The target was the DNA mismatch repair protein MutT from Kurthia.

Target sequence: MHKRSAIILIEQGCVALIKRVKNGRRYYTFPGGKVEEDETVEAAAKREAFEELGLVVAIGNCLITVPYDGTQYYYYATRQSGIFGQGTGEEFVDMRAEDTYEAVWMPLQALRQHDIIPIEVVEKVLEQEGLYET

Starting minibinder: MSIRELLEEAERLMDRIINSKDKSERSRAFEEFMELYQEIDQAAKSAAGEENESVAAYLRRLLARYRAKRRRLRRQQ

In silico complex, binder last:
């Protein structure tokens, strides 16, 4: 069973997402990735936040788990240090040759207007932030 | 500890992260590195602007080494 771990980092009404272009499709994901062997789910969340956002985060409550070829864990996180996007630039030439990604801030009120995966997490985030409405 | 001493320790931790053959040791070193990163960031915020910018550039170089290591590991899988 595969495990994935990701974070929900919210600052000033915006959530941190990864904008991806893969096989011609543009979409967004929460910062995260596969949990490695001998790694806890929480440690993976911290590692992925550092790798993808350039931030050291503290891991809070698990907001939701999503069954998808295993289990995906989504944790609230808070920034402890770092500058958003530091070290994520053009130094990854190989990444640009295959796929592209970019760390972005997206206003919470705009989440439903974009292709964000998985939608279950978006809906849960909006519910928790008091923006879940008809 | 001074910012210089903190950066020297950060580099030693990065060497362990990159070179250790033991996955558990690399994971522990990475967690120690992230904690030290927080301490360095706090110390840099207390420093003058030029020193703060120099610290940021140094940390960026360390992160680049880590990411290069990660790319190599992913290719071997």
């Amino acid at each position: 069973m595969h495990k994935r771990s990701a974070i929900i980092l919210i600052e000033q009404g915006c959530v941190a997402l990864i904008k991806r272009v893969k096989n011609g499709r543009r979409y967004y994901t929460f910062p995260g990735g596969k949990v490695e062997e001998d790694e806890t789910v929480e440690a993976a969340a911290k590692r992925e936040a550092f790798e993808e956002l350039g931030l050291v985060v503290a891991i809070g409550n698990c907001l939701i788990t999503v069954p998808y070829d295993g289990t995906q864990y989504y944790y609230y996180a808070t920034r402890q240090s770092g500058i958003f996007g530091q070290g994520t630039g053009e130094e990854f030439v190989d990444m640009r040759a295959e796929d592209t990604y970019e760390a972005v801030w997206m206003p919470l009120q705009a989440l439903r207007q974009h292709d964000i995966i998985p939608i279950e997490v978006v809906e849960k985030v909006l519910e928790q932030e008091g923006l879940y409405e008809t | 500890m001074s910012i210089r001493e903190l950066l020297e320790e950060a580099e030693r931790l990065m060497d362990r992260i990159i070179n250790s053959k033991d996955k558990s040791e690399r994971s522990r070193a990475f967690e120690e590195f992230m904690e030290l990163y927080q301490e360095i960031d706090q110390a840099a915020k207390s420093a003058a602007g030029e020193e703060n910018e120099s610290v940021a550039a140094y940390l960026r170089r360390l992160l680049a080494r880590y990411r290069a290591k990660r790319r190599r590991l992913r290719r071997q899988q």

All structures and effects described here were computed, not measured.

The first design changed serine 27 to alanine in the binder's second helix and arginine 71 to lysine in its third. Ser27 had no stable contact, while Arg71 lay against the target's Phe92. The predicted effect was neutral, so the starting design remained the reference, the best so far and the basis for further mutations. Ala27 was equally unengaged and Lys71 still met Phe92, suggesting that either long side chain served.

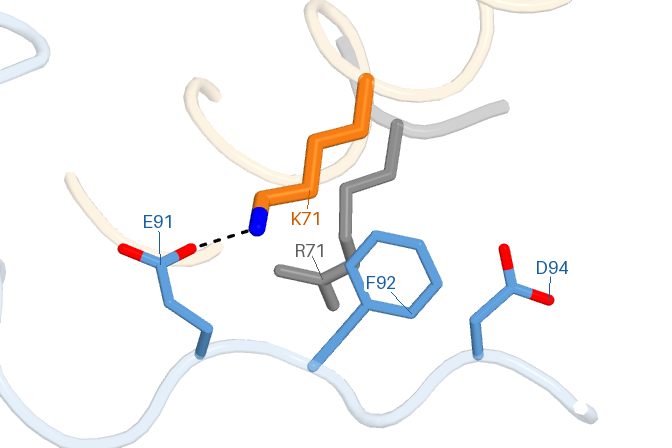
Arginine 71 (gray, old) to lysine (orange, new), with target Glu91, Phe92 and Asp94 in blue. Only one of the repeated predictions is pictured each time, with dashes for its possible hydrogen bonds; some don't hold up in repeat predictions, and the text doesn't count them.

Tyrosine 37 to asparagine and glutamine 38 to arginine, in helix 2, came with tyrosine 66 to lysine in helix 3. Tyr37 had touched target Phe50 and Gly82 and hydrogen-bonded to Gln86, Gln38 had met target Val56 and Ser81, and Tyr66 had hydrogen-bonded to target Glu51. Together they had a negative predicted effect. The binder could not be placed reliably; losing aromatic surface may have mattered, but no mutation could be singled out.

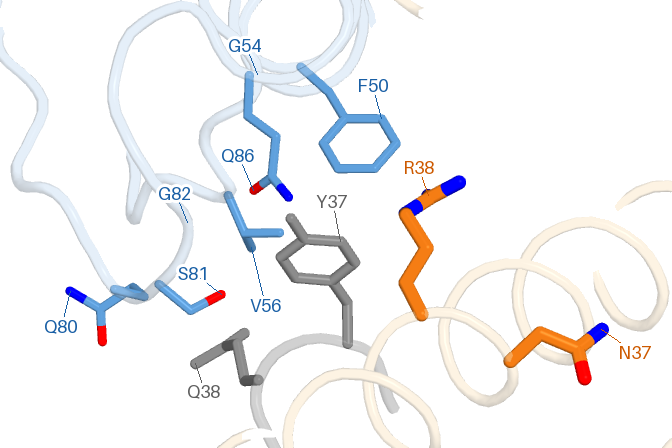
Tyrosine 37 to asparagine and glutamine 38 to arginine, overlaid on the reference pose by target Phe50, Val56 and Gln86.

Another design combined lysine 23 to serine in helix 2 with arginine 60 to serine and leucine 63 to tyrosine in helix 3. Lys23 had grazed target Glu37 and Asp38, Arg60 had grazed target Gln86 and Gly87, and Leu63 had rested on target Phe50. The predicted effect was positive, and this became the reference. Ser23 hydrogen-bonded to Asp38, while Ser60 only brushed Gln86. Tyr63 lay against target Phe50, Gly54 and Gln86 and bonded to the backbone of Phe50, Glu51 and Gln86, though binder Tyr37 lost its bond to Gln86. A ring offering both packing and a hydroxyl plausibly helped, but was not tested alone.

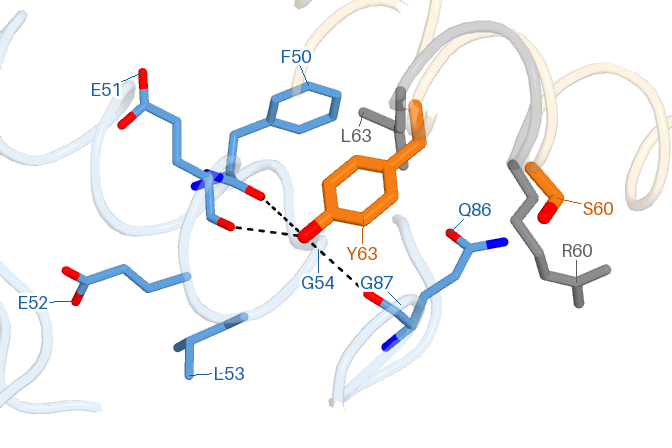
Leucine 63 to tyrosine and arginine 60 to serine, with target Phe50, Glu51, Gly54 and Gln86.

Arginine 71 to serine shortened a helix 3 side chain that now only skimmed target Phe92. The effect was predicted to be neutral, and the reference stood. Ser71 made no lasting contact and binder Gln38 left target Ser81, so neither contact seemed essential.

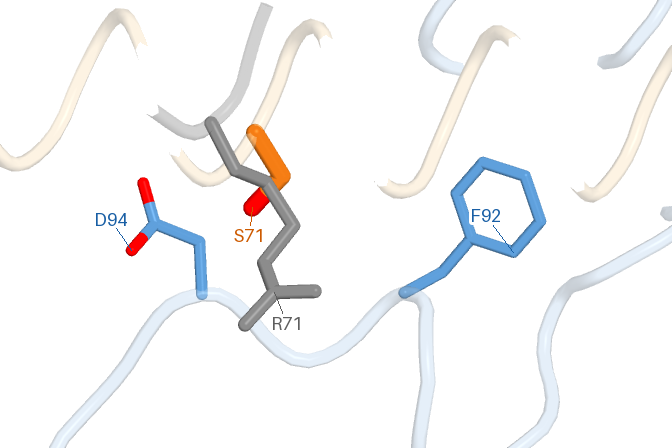
Arginine 71 to serine, near target Phe92 and Asp94.

In helix 2, phenylalanine 30 to leucine replaced a ring lying against target Arg47 and Phe50. With a neutral predicted effect, it was not kept. Leu30 met the same residues, and new contacts elsewhere included binder Met34 with Phe50. An aliphatic hydrophobe could apparently stand in for the ring.

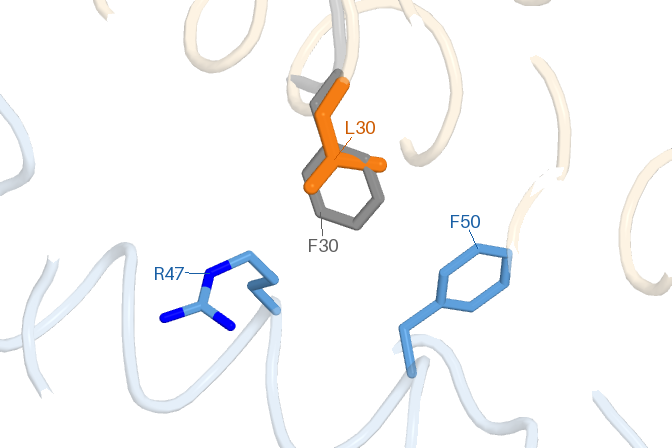
Phenylalanine 30 to leucine, beside target Arg47 and Phe50.

Arginine 67 to proline altered a helix 3 residue that leaned on target Phe92. Here the predicted effect was negative. Pro67 found no stable partner, the binder shifted, and the losses included the salt bridge from binder Arg70 to target Glu36. Proline lacks the backbone hydrogen-bond donor a helix relies on, so it probably distorted this stretch.

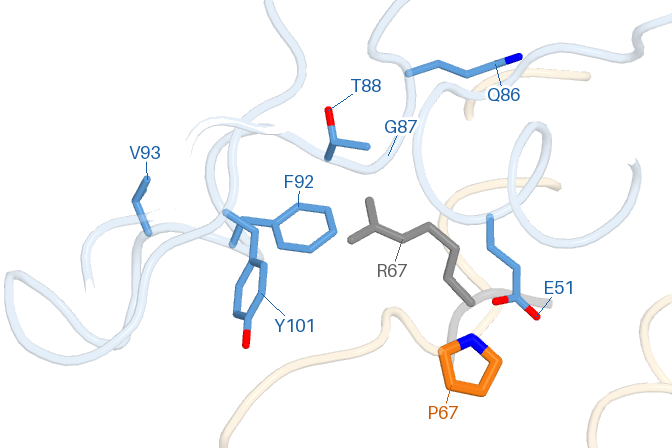
Arginine 67 to proline, with target Glu51, Gly87 and Phe92.

Glutamate 31 to lysine and phenylalanine 33 to glycine, in helix 2, accompanied arginine 70 to aspartate in helix 3. Glu31 had paired with target Lys46, Phe33 had touched target Phe50, and Arg70 had formed salt bridges with target Glu36 and Glu51. The predicted effect was strongly negative, and no dependable binding arrangement emerged. Both charge reversals would turn attraction into repulsion, and glycine would remove packing and loosen the helix, so any of them could have contributed.

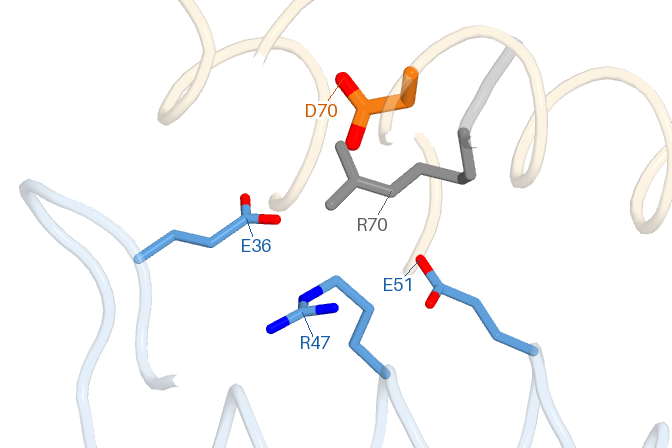
Arginine 70 to aspartate, overlaid on the reference pose by target Glu36, Arg47 and Glu51.

Aspartate 41 to leucine changed a helix 2 residue resting on target Ser81. The predicted effect came out neutral, leaving the reference in place. Leu41 merely brushed target Gly82 and the binder moved, gaining contacts with target Ile83 while its Tyr63 lost bonds to the target backbone. These changes may have cancelled out.

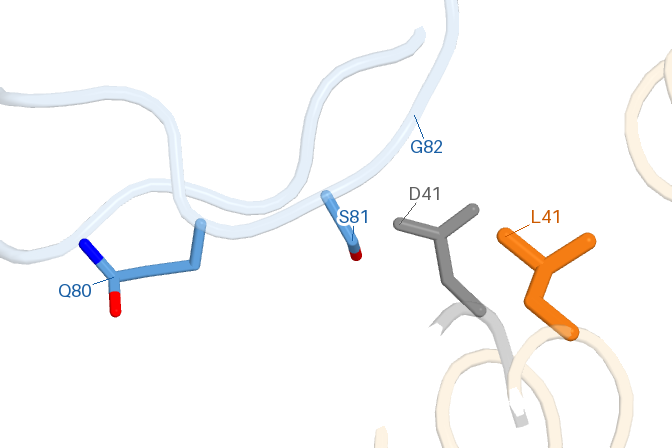
Aspartate 41 to leucine, near target Gln80, Ser81 and Gly82.

Alanine 56 to threonine and arginine 71 to phenylalanine changed helix 3 residues in faint contact with target Gln86 and Phe92, respectively. Their joint predicted effect was neutral, and neither was retained. Thr56 grazed target Ile83, Phe71 lay against target Asp94, and binder Ser60 bonded to Gln86. A ring beside a carboxylate presumably offered little.

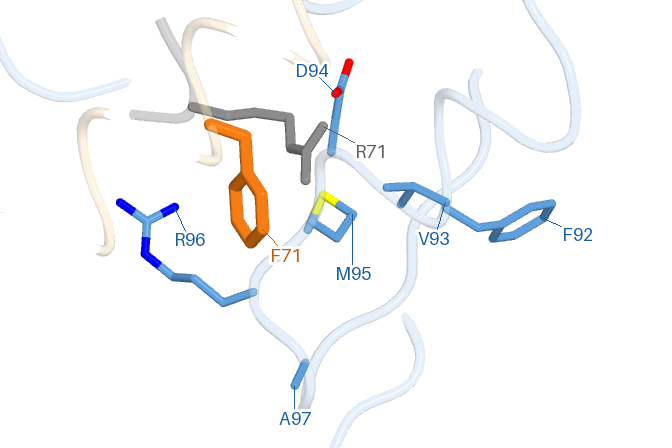
Arginine 71 to phenylalanine, with target Phe92, Val93 and Asp94.

Methionine 34 to isoleucine, in helix 2, was paired with tyrosine 63 to threonine, in helix 3. Met34 had touched target Lys46 and Val56, and Tyr63 had supplied packing and backbone bonds around target Phe50 and Gln86. The pair had a positive predicted effect and was carried forward. Ile34 met Phe50 and Val56, Thr63 touched Phe50 and hydrogen-bonded to Gln86, and binder Tyr37 regained its own bond to Gln86. Compact, branched side chains may have fitted better around Phe50, though their separate contributions were unknown.

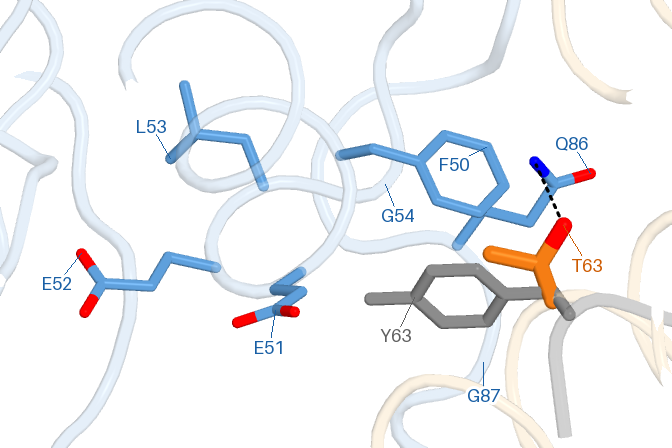
Tyrosine 63 to threonine, with target Phe50, Glu51 and Gln86.

Phenylalanine 30 to tyrosine added a hydroxyl to the helix 2 ring nestled against target Lys46, Arg47 and Phe50. The result was a large negative predicted effect. Tyr30 kept only Arg47, and binder Ser23 no longer leaned on target Glu37. Since leucine had been tolerated earlier, the likely problem was the hydroxyl's polarity or extra length at a nonpolar contact.

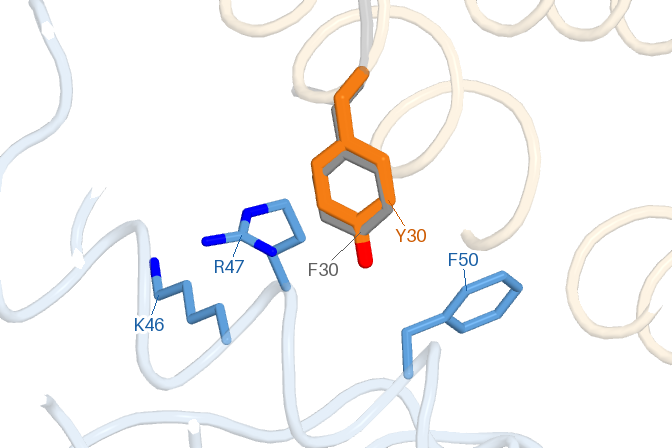
Phenylalanine 30 to tyrosine, beside target Lys46, Arg47 and Phe50.

Helix 3 then received tyrosine 66 to leucine, arginine 70 to glutamine and arginine 75 to histidine. Tyr66 had touched target Phe50 and bonded to Glu51, Arg70 had paired with target Glu36 and Glu51, and Arg75 with target Asp94. The combined effect was predicted to be negative. Leu66 and Gln70 still touched Glu51 without those polar bonds, and His75 only skimmed target Ala97 and Asp99. Losing positive charge opposite an acidic surface was a plausible cause.

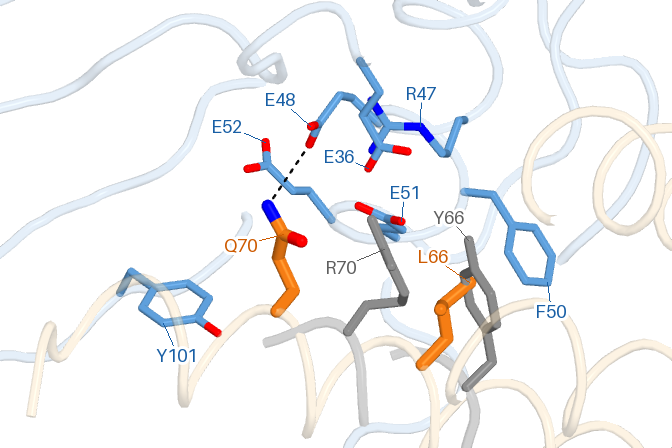
Arginine 70 to glutamine and tyrosine 66 to leucine, with target Glu36, Phe50 and Glu51.

Arginine 74 to alanine trimmed a helix 3 residue salt-bridged to target Glu48 and Glu51. The predicted effect was neutral, and the reference kept arginine. Ala74 had no regular partner, suggesting that those bridges added little net benefit, perhaps because pairing charges costs them their surrounding water.

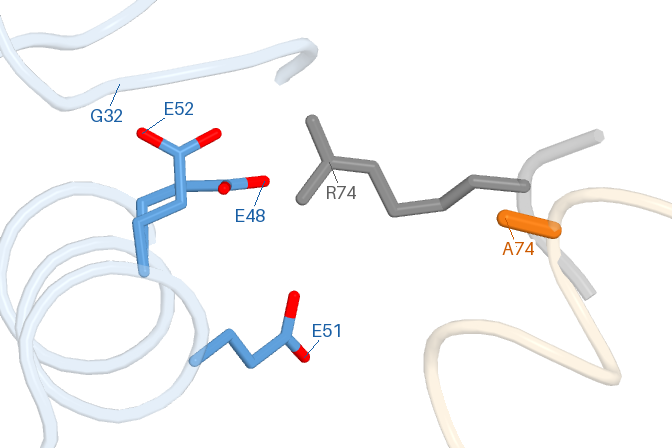
Arginine 74 to alanine, near target Glu48, Glu51 and Glu52.

Arginine 74 to lysine replaced the same partner of target Glu48 and Glu51. Its predicted effect was strongly positive, making this the reference. Lys74 kept both bridges and added target Glu52, while binder Ser60 and Arg67 gained bonds to the target backbone at Gly87 and Gly85, and binder Thr63 lost its bond to target Gln86. Given alanine's result, charge alone was an unlikely explanation; lysine's compact charged tip may have fitted the glutamate cluster better.

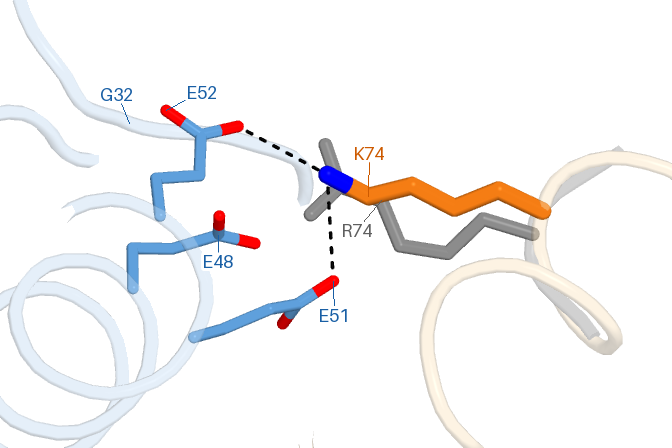
Arginine 74 to lysine, near target Glu48, Glu51 and Glu52.

Phenylalanine 30 to threonine, in helix 2, joined alanine 68 to lysine and arginine 70 to histidine, in helix 3. Phe30 had touched target Arg47 and Phe50, Ala68 had met target Glu90, and Arg70 had bridged target Glu36 and Glu51. A strongly negative effect was predicted. The binder shifted, Thr30 lost Phe50, His70 formed neither salt bridge, and Lys68 lay against target Glu91. The losses at positions 30 and 70 echoed earlier designs, although neither was isolated here.

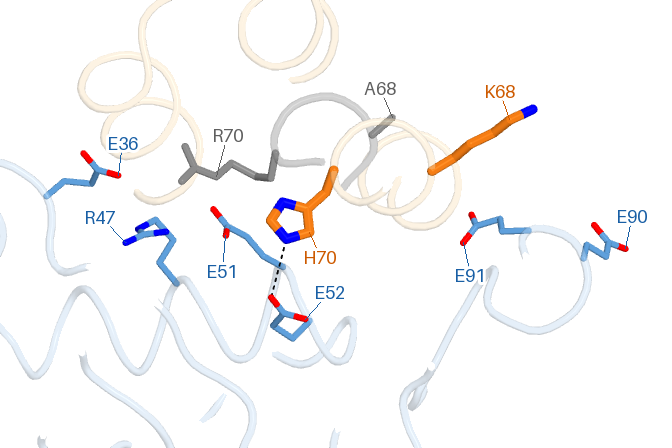
Arginine 70 to histidine and alanine 68 to lysine, with target Glu36, Glu51, Glu90 and Glu91.

Leucine 59 to isoleucine changed a helix 3 residue in light contact with target Gln86. The predicted effect was negative by a wide margin. Ile59 touched Gln86 just as lightly; binder Asp41 and Arg67 lost bonds to target Ser81 and Gly85, but other polar contacts appeared. The contacts did not explain so large a change.

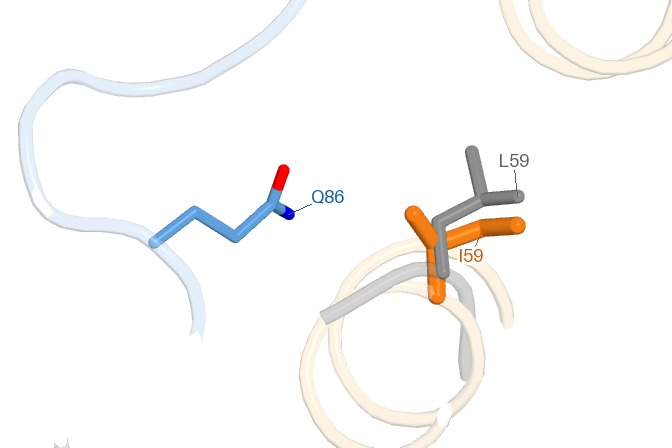
Leucine 59 to isoleucine, beside target Gln86.

The best design overall carried lysine 23 to serine, methionine 34 to isoleucine, arginine 60 to serine, leucine 63 to threonine and arginine 74 to lysine. Relative to the start, their predicted effect was strongly positive, and the interface was modelled with confidence.

Final sequence: MSIRELLEEAERLMDRIINSKDSSERSRAFEEFIELYQEIDQAAKSAAGEENESVAAYLSRLTARYRAKRRRLKRQQ

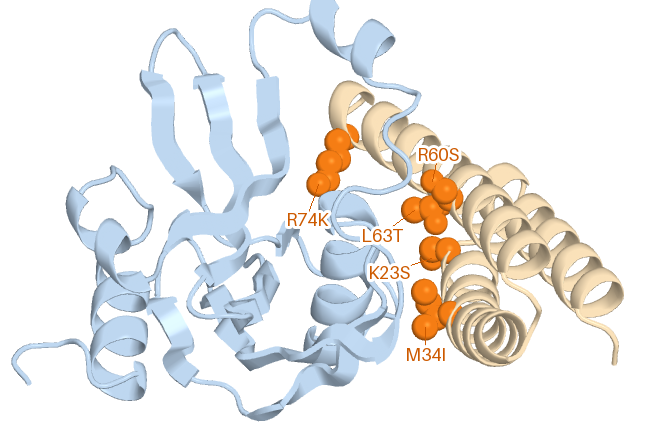
The final complex, with the target pale blue, the binder pale orange and side chains that differ from the start as orange spheres.

The predictions favored a binder that surrounded target Phe50 with its own Phe30, Phe33, Ile34, Tyr37, Thr63 and Tyr66. Position 30 suited a nonpolar side chain that reached Phe50, either phenylalanine or leucine, and compact branched residues did well together at 34 and 63. Beside this patch, binder Tyr37, Ser60 and Arg67 offered hydrogen bonds to the target loop from Gly85 to Gly87. The target's Glu36, Glu48, Glu51 and Glu52 were best matched by arginine at binder position 70 and especially lysine at 74, the only gain traced to a single mutation. Position 71 tolerated varied side chains.

The predictions disfavored tyrosine at 30, isoleucine at 59 and proline at 67, each tested alone. They also went against every design that replaced binder Phe33, Tyr37, Tyr66 or Arg70, though those mutations always came with others. Chemical similarity was a poor guide, since conservative mutations produced large predicted effects in both directions.